# A nanobody against a cytidyltransferase-like domain-containing protein

Target, cytidyltransferase-like domain-containing protein: MFYKNVSLVTGGFDPIHSGHISYFSRAKDFSDFLVVGINTEEWLTRKKGQYFQSWKERAEIIRHLTMVDAVITVPDDDQGSACGAIAKCLEIADKVIFCNGGDRGKSNTPETDKYGENPRVQFEFGIGGDDKMNSSSWILKGYFDRQRKLLGI

Starting nanobody, numbered sequentially along the chain: QVKLEESGGGSVQAGGSLRLSCAASGHISNWLRAGWFRQVPGKEREGVARIRIRRGTTWYADSVRDRFTISQDNAKNTVYLQMNSLKLEDTAIYYCTLLFLEEGEEYQFKTVWGQGTQVTVSS

Structure prediction before any mutation:
Amino acid sequence: MFYKNVSLVTGGFDPIHSGHISYFSRAKDFSDFLVVGINTEEWLTRKKGQYFQSWKERAEIIRHLTMVDAVITVPDDDQGSACGAIAKCLEIADKVIFCNGGDRGKSNTPETDKYGENPRVQFEFGIGGDDKMNSSSWILKGYFDRQRKLLGI
Amino acid sequence: QVKLEESGGGSVQAGGSLRLSCAASGHISNWLRAGWFRQVPGKEREGVARIRIRRGTTWYADSVRDRFTISQDNAKNTVYLQMNSLKLEDTAIYYCTLLFLEEGEEYQFKTVWGQGTQVTVSS
Repeated sequence: MFYKNVSLVTGGFDPIHSGHISYFSRAKDFSDFLVVGINTEEWLTRKKGQYFQSWKERAEIIRHLTMVDAVITVPDDDQGSACGAIAKCLEIADKVIFCNGGDRGKSNTPETDKYGENPRVQFEFGIGGDDKMNSSSWILKGYFDRQRKLLGI
Repeated sequence: QVKLEESGGGSVQAGGSLRLSCAASGHISNWLRAGWFRQVPGKEREGVARIRIRRGTTWYADSVRDRFTISQDNAKNTVYLQMNSLKLEDTAIYYCTLLFLEEGEEYQFKTVWGQGTQVTVSS
């Protein structure tokens, strides 16, 4: 394989914020090659009701971050899982270190169901603090609330 | 389509040097990594040296460390393997490989391999 180990993080990152930067930096510490998988607009729409930035816009921003070595698409599946991104990384690395934020449970996920006993997939949890999707939602909600007050609605 | 063309192989006496070249043709905007692998007939292919194109970070197998140097010339889309202090056990077919990101509707990894070039070290 091209790499002995790669680190993988996945998410919507919509919008990206400093909590995501901390998350990426900590994930990078597990290997010399960080892959960021970015979820689709359809995934975001299903999970959040809408999306803020296109996949292309999020990818362009993220690929220019200093700790990010590659950006890939997370294929959208029926469970909204990262399994497709893990599979893509297994094509290029002997071992994939799948890094989960502090908001993720340690079991009963599609990823642990499929890869939990796979010796080529290592799970790390509690990386970078709180749920990054919730933080993005709080940023957008805060902006919306300020606009509502400004407009008197 | 990305294609790789290797050159610089041949025969050399032990202790000698060779320089392998790997030229990539086609438009490559998102190179991630290039490398050299080698194979002795009847044995598994082994990684020799790798380089991250953007960052320049290198890796070497223990068997070639301090004797081999991988480098790049981005202007010519070419990767080199300088092989010094060659030993009999360095005799193999050497393969160049390139990992890049194929950008389309989905971003995905793509690997391309060269045809291989023979290196023969004699006493």

Every structure here is a computer model of the binder with its target, and every outcome is a prediction drawn from such models, not a measurement.

## The three CDR loops

The first candidate carried N30I in CDR1, and the modelled interface deteriorated. The mutation traded a polar amide for a branched hydrocarbon. Neither the candidate nor the starting design docked reliably, so the comparison was tentative, and the start remained the incumbent.

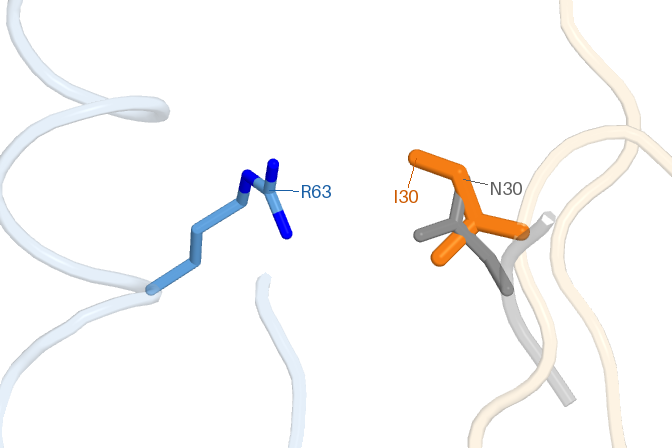
N30I beside target Arg63, with the old side chain in gray, the new one in orange and target residues in blue. These views use one predicted model apiece and draw its polar contacts as dashes; the text goes by what most predictions agree on, which may be fewer bonds.

With R54K in CDR2, the modelled interface also deteriorated. Lysine kept the positive charge but lacked arginine's broad hydrogen-bonding head. Both placements were uncertain, so no particular contact could be blamed.

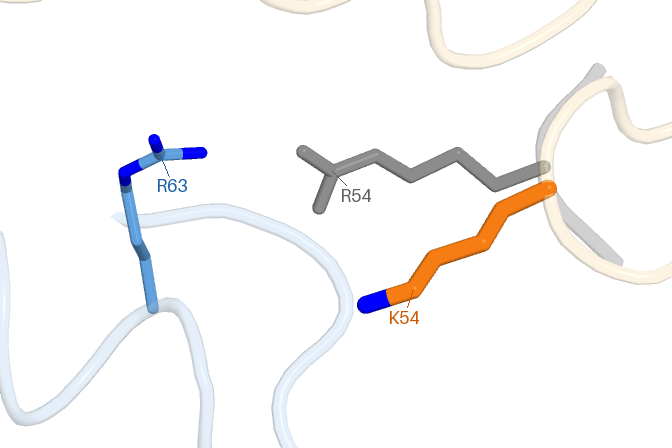
R54K shown with target Arg63.

L99R in CDR3 led to a deterioration as well. It put a long, charged side chain in place of a hydrophobic one, and the binder still had no dependable position on the target.

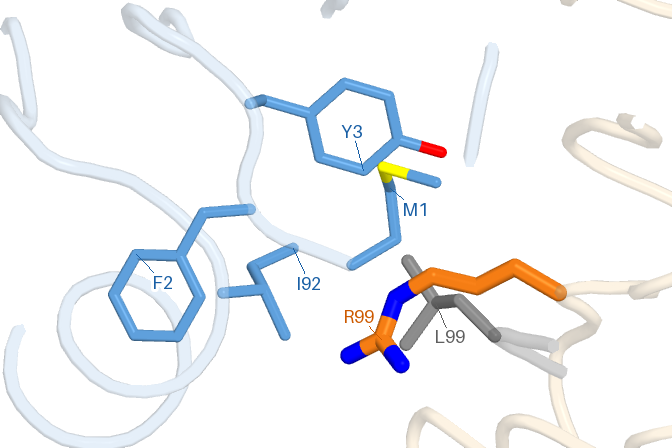
L99R shown with target Met1, Phe2, Tyr3 and Ile92.

The next candidate combined L32R, R52Y and F109I, one in each CDR, and the modelled interface deteriorated. CDR1 gained a charge, CDR2 exchanged one for a ring, and CDR3 lost a ring. The docking remained unresolved, and the three effects could not be separated.

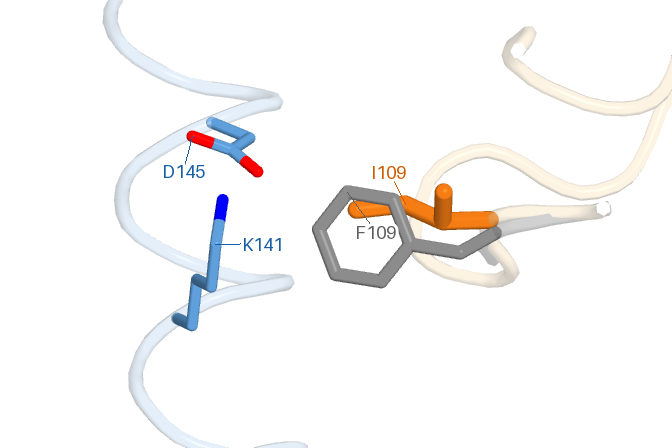
F109I with target Lys141 and Asp145, the old binder laid onto the new pose.

T97S, L99F and F109W, made together in CDR3, likewise caused a deterioration. They trimmed one side chain and enlarged two hydrophobic ones, without yielding a trustworthy complex that could explain the result.

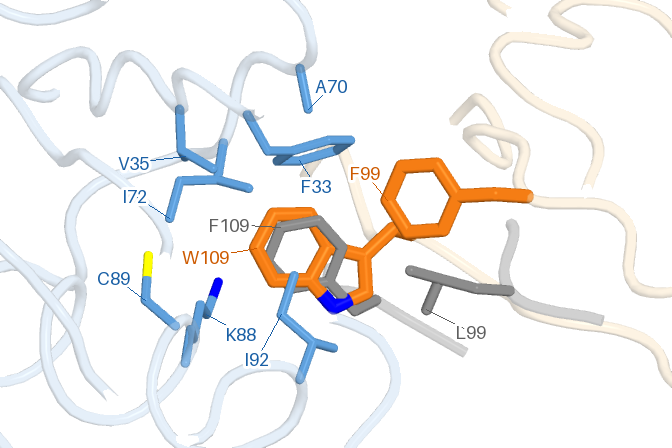
F109W and L99F with target Phe33, Val35, Ala70, Ile72, Lys88, Cys89 and Ile92.

Under R55Y, which swapped a CDR2 charge for an aromatic ring, the modelled interface deteriorated again. Here too the placement was too doubtful to interpret, and the starting design stayed the incumbent.

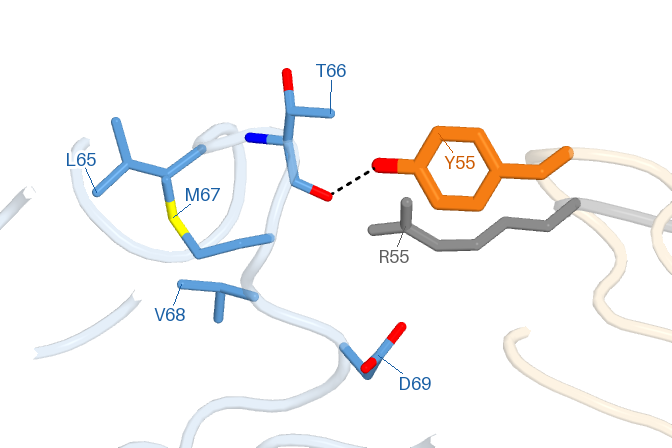
R55Y shown with target Leu65, Thr66, Met67, Val68 and Asp69.

## CDR3 and its neighbouring loops

L101I in CDR3 improved the modelled interface greatly, and the candidate became the incumbent. The binder now had a well-defined position, with Ile101 just grazing the target strand at Ala70, Val71 and Ile72. Such light contact did not explain so large a gain. Isoleucine branches closer to the backbone than leucine and favors extended conformations, so it may have helped shape CDR3 for docking.

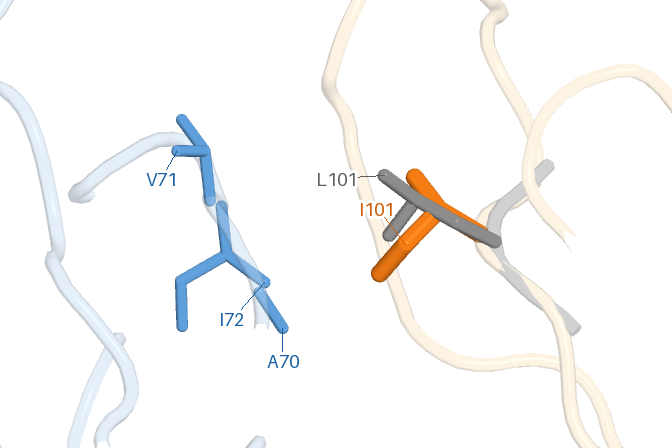
L101I shown with target Ala70, Val71 and Ile72.

When R33L in CDR1 was combined with T97D and F109Y in CDR3, the modelled interface deteriorated sharply and the docking became unreliable. In the incumbent, binder Arg33 had hydrogen-bonded to the backbone of target Phe2 and lain against Phe2 and Tyr3, while binder Thr97 also rested on Phe2. Binder Phe109 had nestled among target Val35, Ala70, Ile72, Lys88, Cys89 and Ile92. A carboxylate beside Phe2 or a hydroxyl in that largely hydrophobic pocket could each have been costly, but this candidate did not single out a cause.

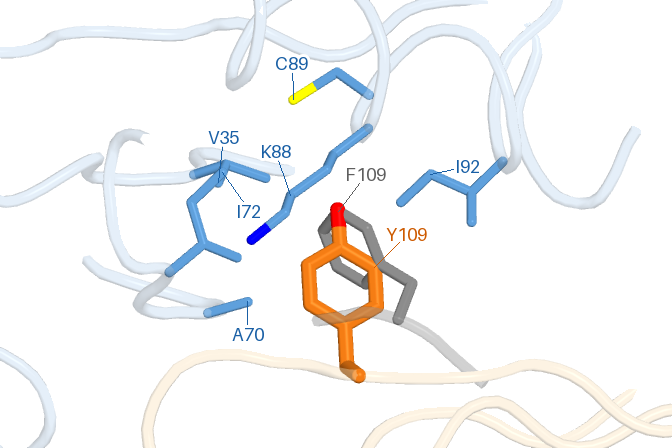
F109Y shown with target Val35, Ala70, Ile72, Lys88, Cys89 and Ile92.

Y107I in CDR3 also brought a large deterioration, leaving no credible docked complex. Binder Tyr107 had packed against target Trp55 and Ile72. Its backbone had paired with that of target Thr73 and made further hydrogen bonds to Thr73 and Lys88. Isoleucine was still hydrophobic, so the result suggested that the ring's reach and flat shape mattered, perhaps by holding that backbone in place.

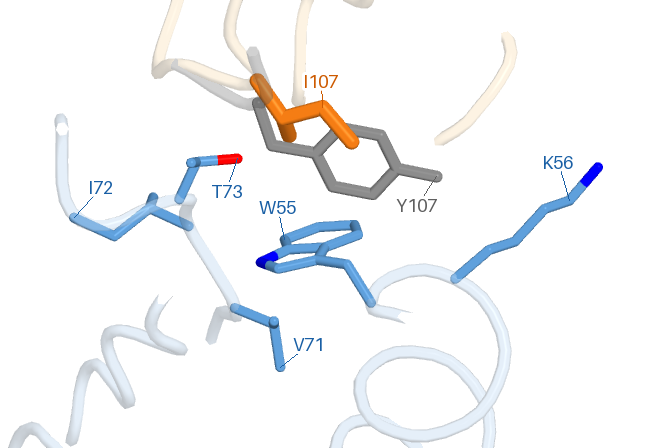
Y107I shown with target Trp55, Lys56, Val71, Ile72 and Thr73.

The modelled interface deteriorated severely with R54G in CDR2, and the binder again lost its defined position. Binder Arg54 had only brushed target Arg63, Val68 and Asp69, so its contacts did not account for the size of the loss. Glycine may have loosened the loop, although the earlier, tentative result with lysine hinted that arginine itself was useful here.

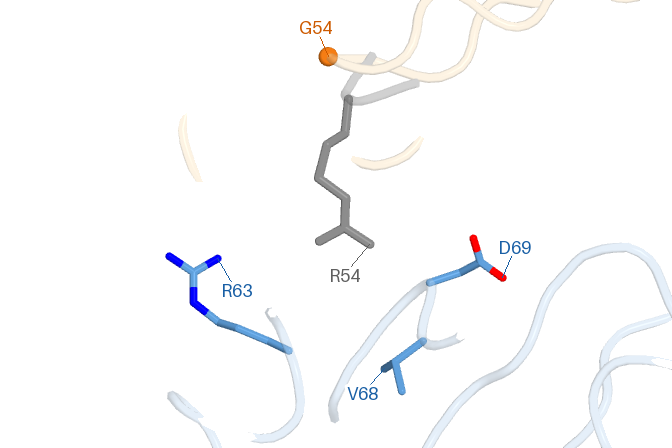
R54G with target Arg63, Val68 and Asp69, the variant laid onto the earlier design's pose.

## The target's N-terminus and the surface beside it

R33L on its own improved the modelled interface and was carried forward alongside L101I. Binder Leu33 gave up arginine's hydrogen bond to the backbone of target Phe2 but kept the packing on Phe2 and Tyr3. Elsewhere, binder Arg52 gained a salt bridge with target Asp32. An uncharged, hydrophobic side chain plausibly suited the two aromatic rings better. The result also pointed to T97D, F109Y or the combination of mutations as the source of the earlier collapse.

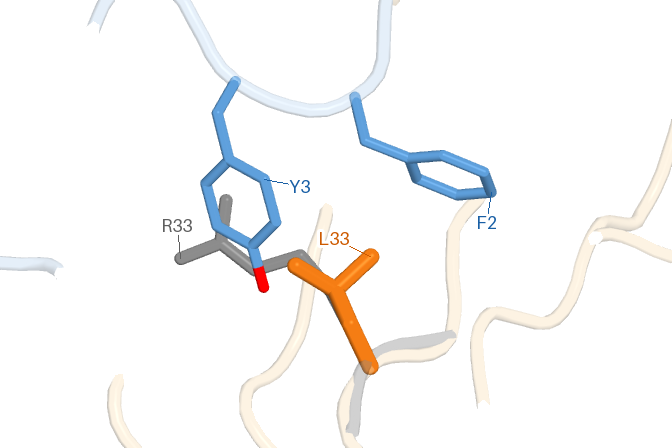
R33L shown with target Phe2 and Tyr3.

With L99D in CDR3, the modelled interface deteriorated. Binder Leu99 had packed against both target Phe2 and Ile92, whereas aspartate made a hydrogen bond to target Tyr3 instead. Binder Thr97 and Thr111 also lost their hold on Phe2, and binder Phe109 came away from target Ala70. The new polar contact apparently could not repay the disruption of a hydrophobic cluster, so leucine stayed.

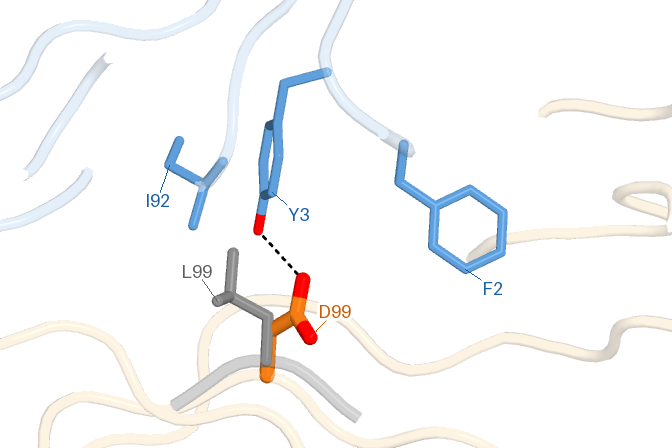
L99D shown with target Phe2, Tyr3 and Ile92.

R52N in CDR2 improved the modelled interface, giving a new incumbent. Binder Arg52 had leaned on target Asp32, forming the salt bridge and a hydrogen bond to its backbone, but had also sat near the positive charge of target Lys28. The shorter, neutral Asn52 made only glancing contact with target Tyr3, Phe33 and Asp69. Relief from charge repulsion or crowding may have outweighed the lost bonds, and the salt bridge was evidently dispensable in the model.

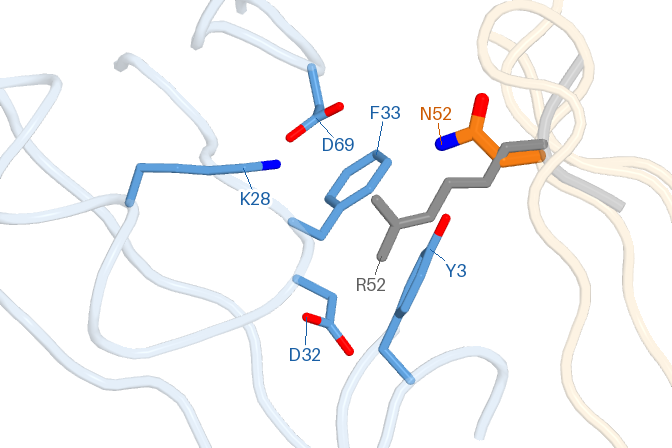
R52N shown with target Tyr3, Lys28, Asp32, Phe33 and Asp69.

A candidate with L33M in CDR1 and Q108T and T111A in CDR3 improved the modelled interface further, and all three mutations were retained. Binder Met33 packed on target Phe2 but no longer on Tyr3. Binder Thr108 lay against target Lys88, as glutamine had, and binder Ala111 kept threonine's contact with Phe2. The binder's framework residue Trp113 newly reached Phe2 too. A flexible methionine and a smaller alanine may have let that ring settle more snugly, but no mutation could be credited individually.

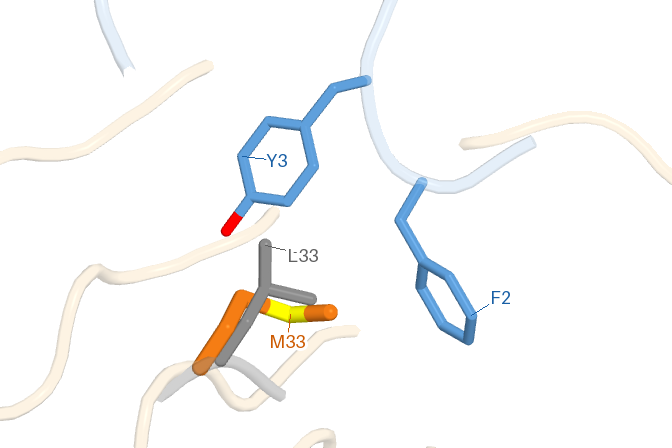
L33M shown with target Phe2 and Tyr3.

## CDR1 and CDR3 against the target's helices

T108E in CDR3 made the modelled interface deteriorate. Binder Thr108 had packed against target Lys88, while glutamate scarcely reached it and formed no salt bridge, despite the opposite charges. Compact, neutral threonine seemed to fit better than a flexible acid, possibly because binder Glu106 already offered that lysine a partner.

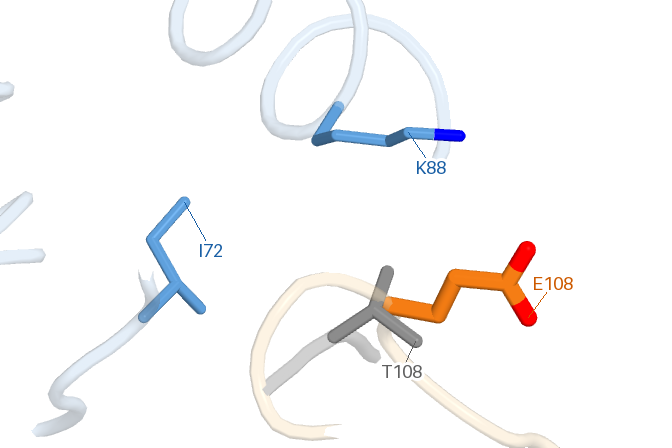
T108E shown with target Ile72 and Lys88.

N30H in CDR1 left the modelled interface essentially unchanged. Histidine rested against target Arg63 just as asparagine had, suggesting that either polar side chain could serve at this spot. With nothing gained, the incumbent kept Asn30.

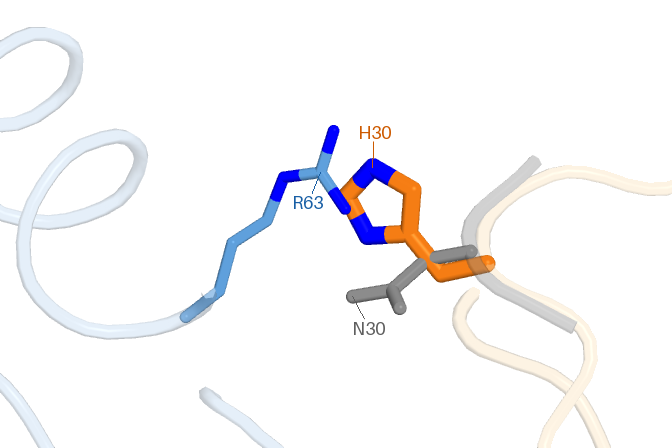
N30H shown with target Arg63.

A steep deterioration followed L99G in CDR3. Where binder Leu99 had packed on target Phe2 and Ile92, glycine retained only a faint touch on Phe2, and binder Trp113 lost that ring as well. New packing by binder Met33 on target Tyr3 and by binder Arg50 on Phe2 did not compensate. Removing the side chain probably left a gap and made the loop more flexible. Together with the aspartate result, this argued for a hydrophobic filling of about leucine's size.

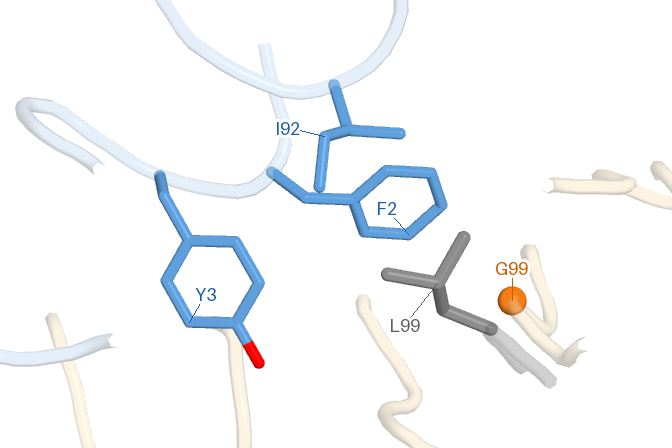
L99G shown with target Phe2, Tyr3 and Ile92.

The modelled interface deteriorated with Y107K in CDR3, and the incumbent stood. Binder Lys107 preserved the backbone hydrogen bonds with target Thr73 and still packed on target Trp55, but lost the packing on Ile72 and the backbone bond to Lys88. Lysine's long chain seemed to imitate part of tyrosine's reach, which might explain why the loss was milder than with isoleucine, although the two faced different incumbents. Neither matched the ring.

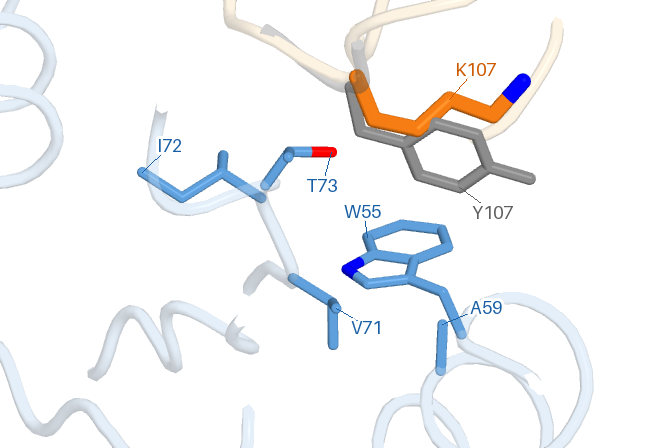
Y107K shown with target Trp55, Ala59, Val71, Ile72 and Thr73.

## The whole interface

The best design carried R33M, R52N, L101I, Q108T and T111A. Its modelled interface was confidently placed and greatly improved over the start.

Final nanobody: QVKLEESGGGSVQAGGSLRLSCAASGHISNWLMAGWFRQVPGKEREGVARINIRRGTTWYADSVRDRFTISQDNAKNTVYLQMNSLKLEDTAIYYCTLLFIEEGEEYTFKAVWGQGTQVTVSS

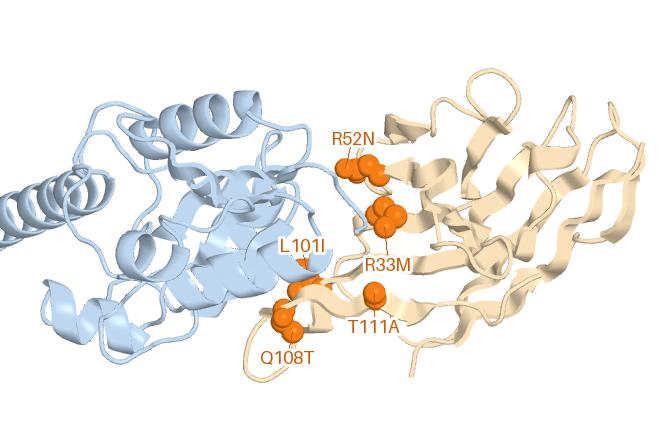
The final complex, with the target in pale blue, the binder in pale orange and side chains that differ from the start as orange spheres.

The predictions favored a binder that surrounded target Phe2 with mostly nonpolar side chains. Binder Met33, Phe37, Thr97, Leu99, Ala111 and Trp113 all packed on it, while binder Arg50 bonded to its backbone and lay against target Tyr3. Position 33 did better with a hydrophobic residue than with arginine, and position 99 favored leucine, which also reached target Ile92.

Along the target strand from Ala70 to Thr73 and the helix bearing Lys88, the models favored aromatic residues in CDR3. Binder Phe109 filled the hydrophobic pocket between them, although it was only ever replaced alongside other mutations. Binder Tyr107 spanned target Trp55 and Ile72 while its backbone paired with Thr73. Target Lys88 took a salt bridge from binder Glu106 and packing from binder Thr108. Isoleucine at binder position 101 was decisive for a defined pose despite making little contact.

On the polar side, the predictions favored a small neutral residue at binder position 52 and accepted asparagine or histidine at position 30. They also favored keeping binder Arg54, which in the final model hydrogen-bonded to the backbones of target Arg63, Val68 and Asp69. Binder Arg55 formed a salt bridge with Asp69 and bonded to the backbone of target Thr66. Both arginines sat near positive target residues, so like-charge proximity alone did not rule a residue out.

The changes to avoid, on these predictions, were glycine at binder positions 54 or 99, a charge at 99, loss of the ring at 107, and glutamate at 108. Around target Phe2, preserving hydrophobic packing appeared to be worth more than adding a hydrogen bond.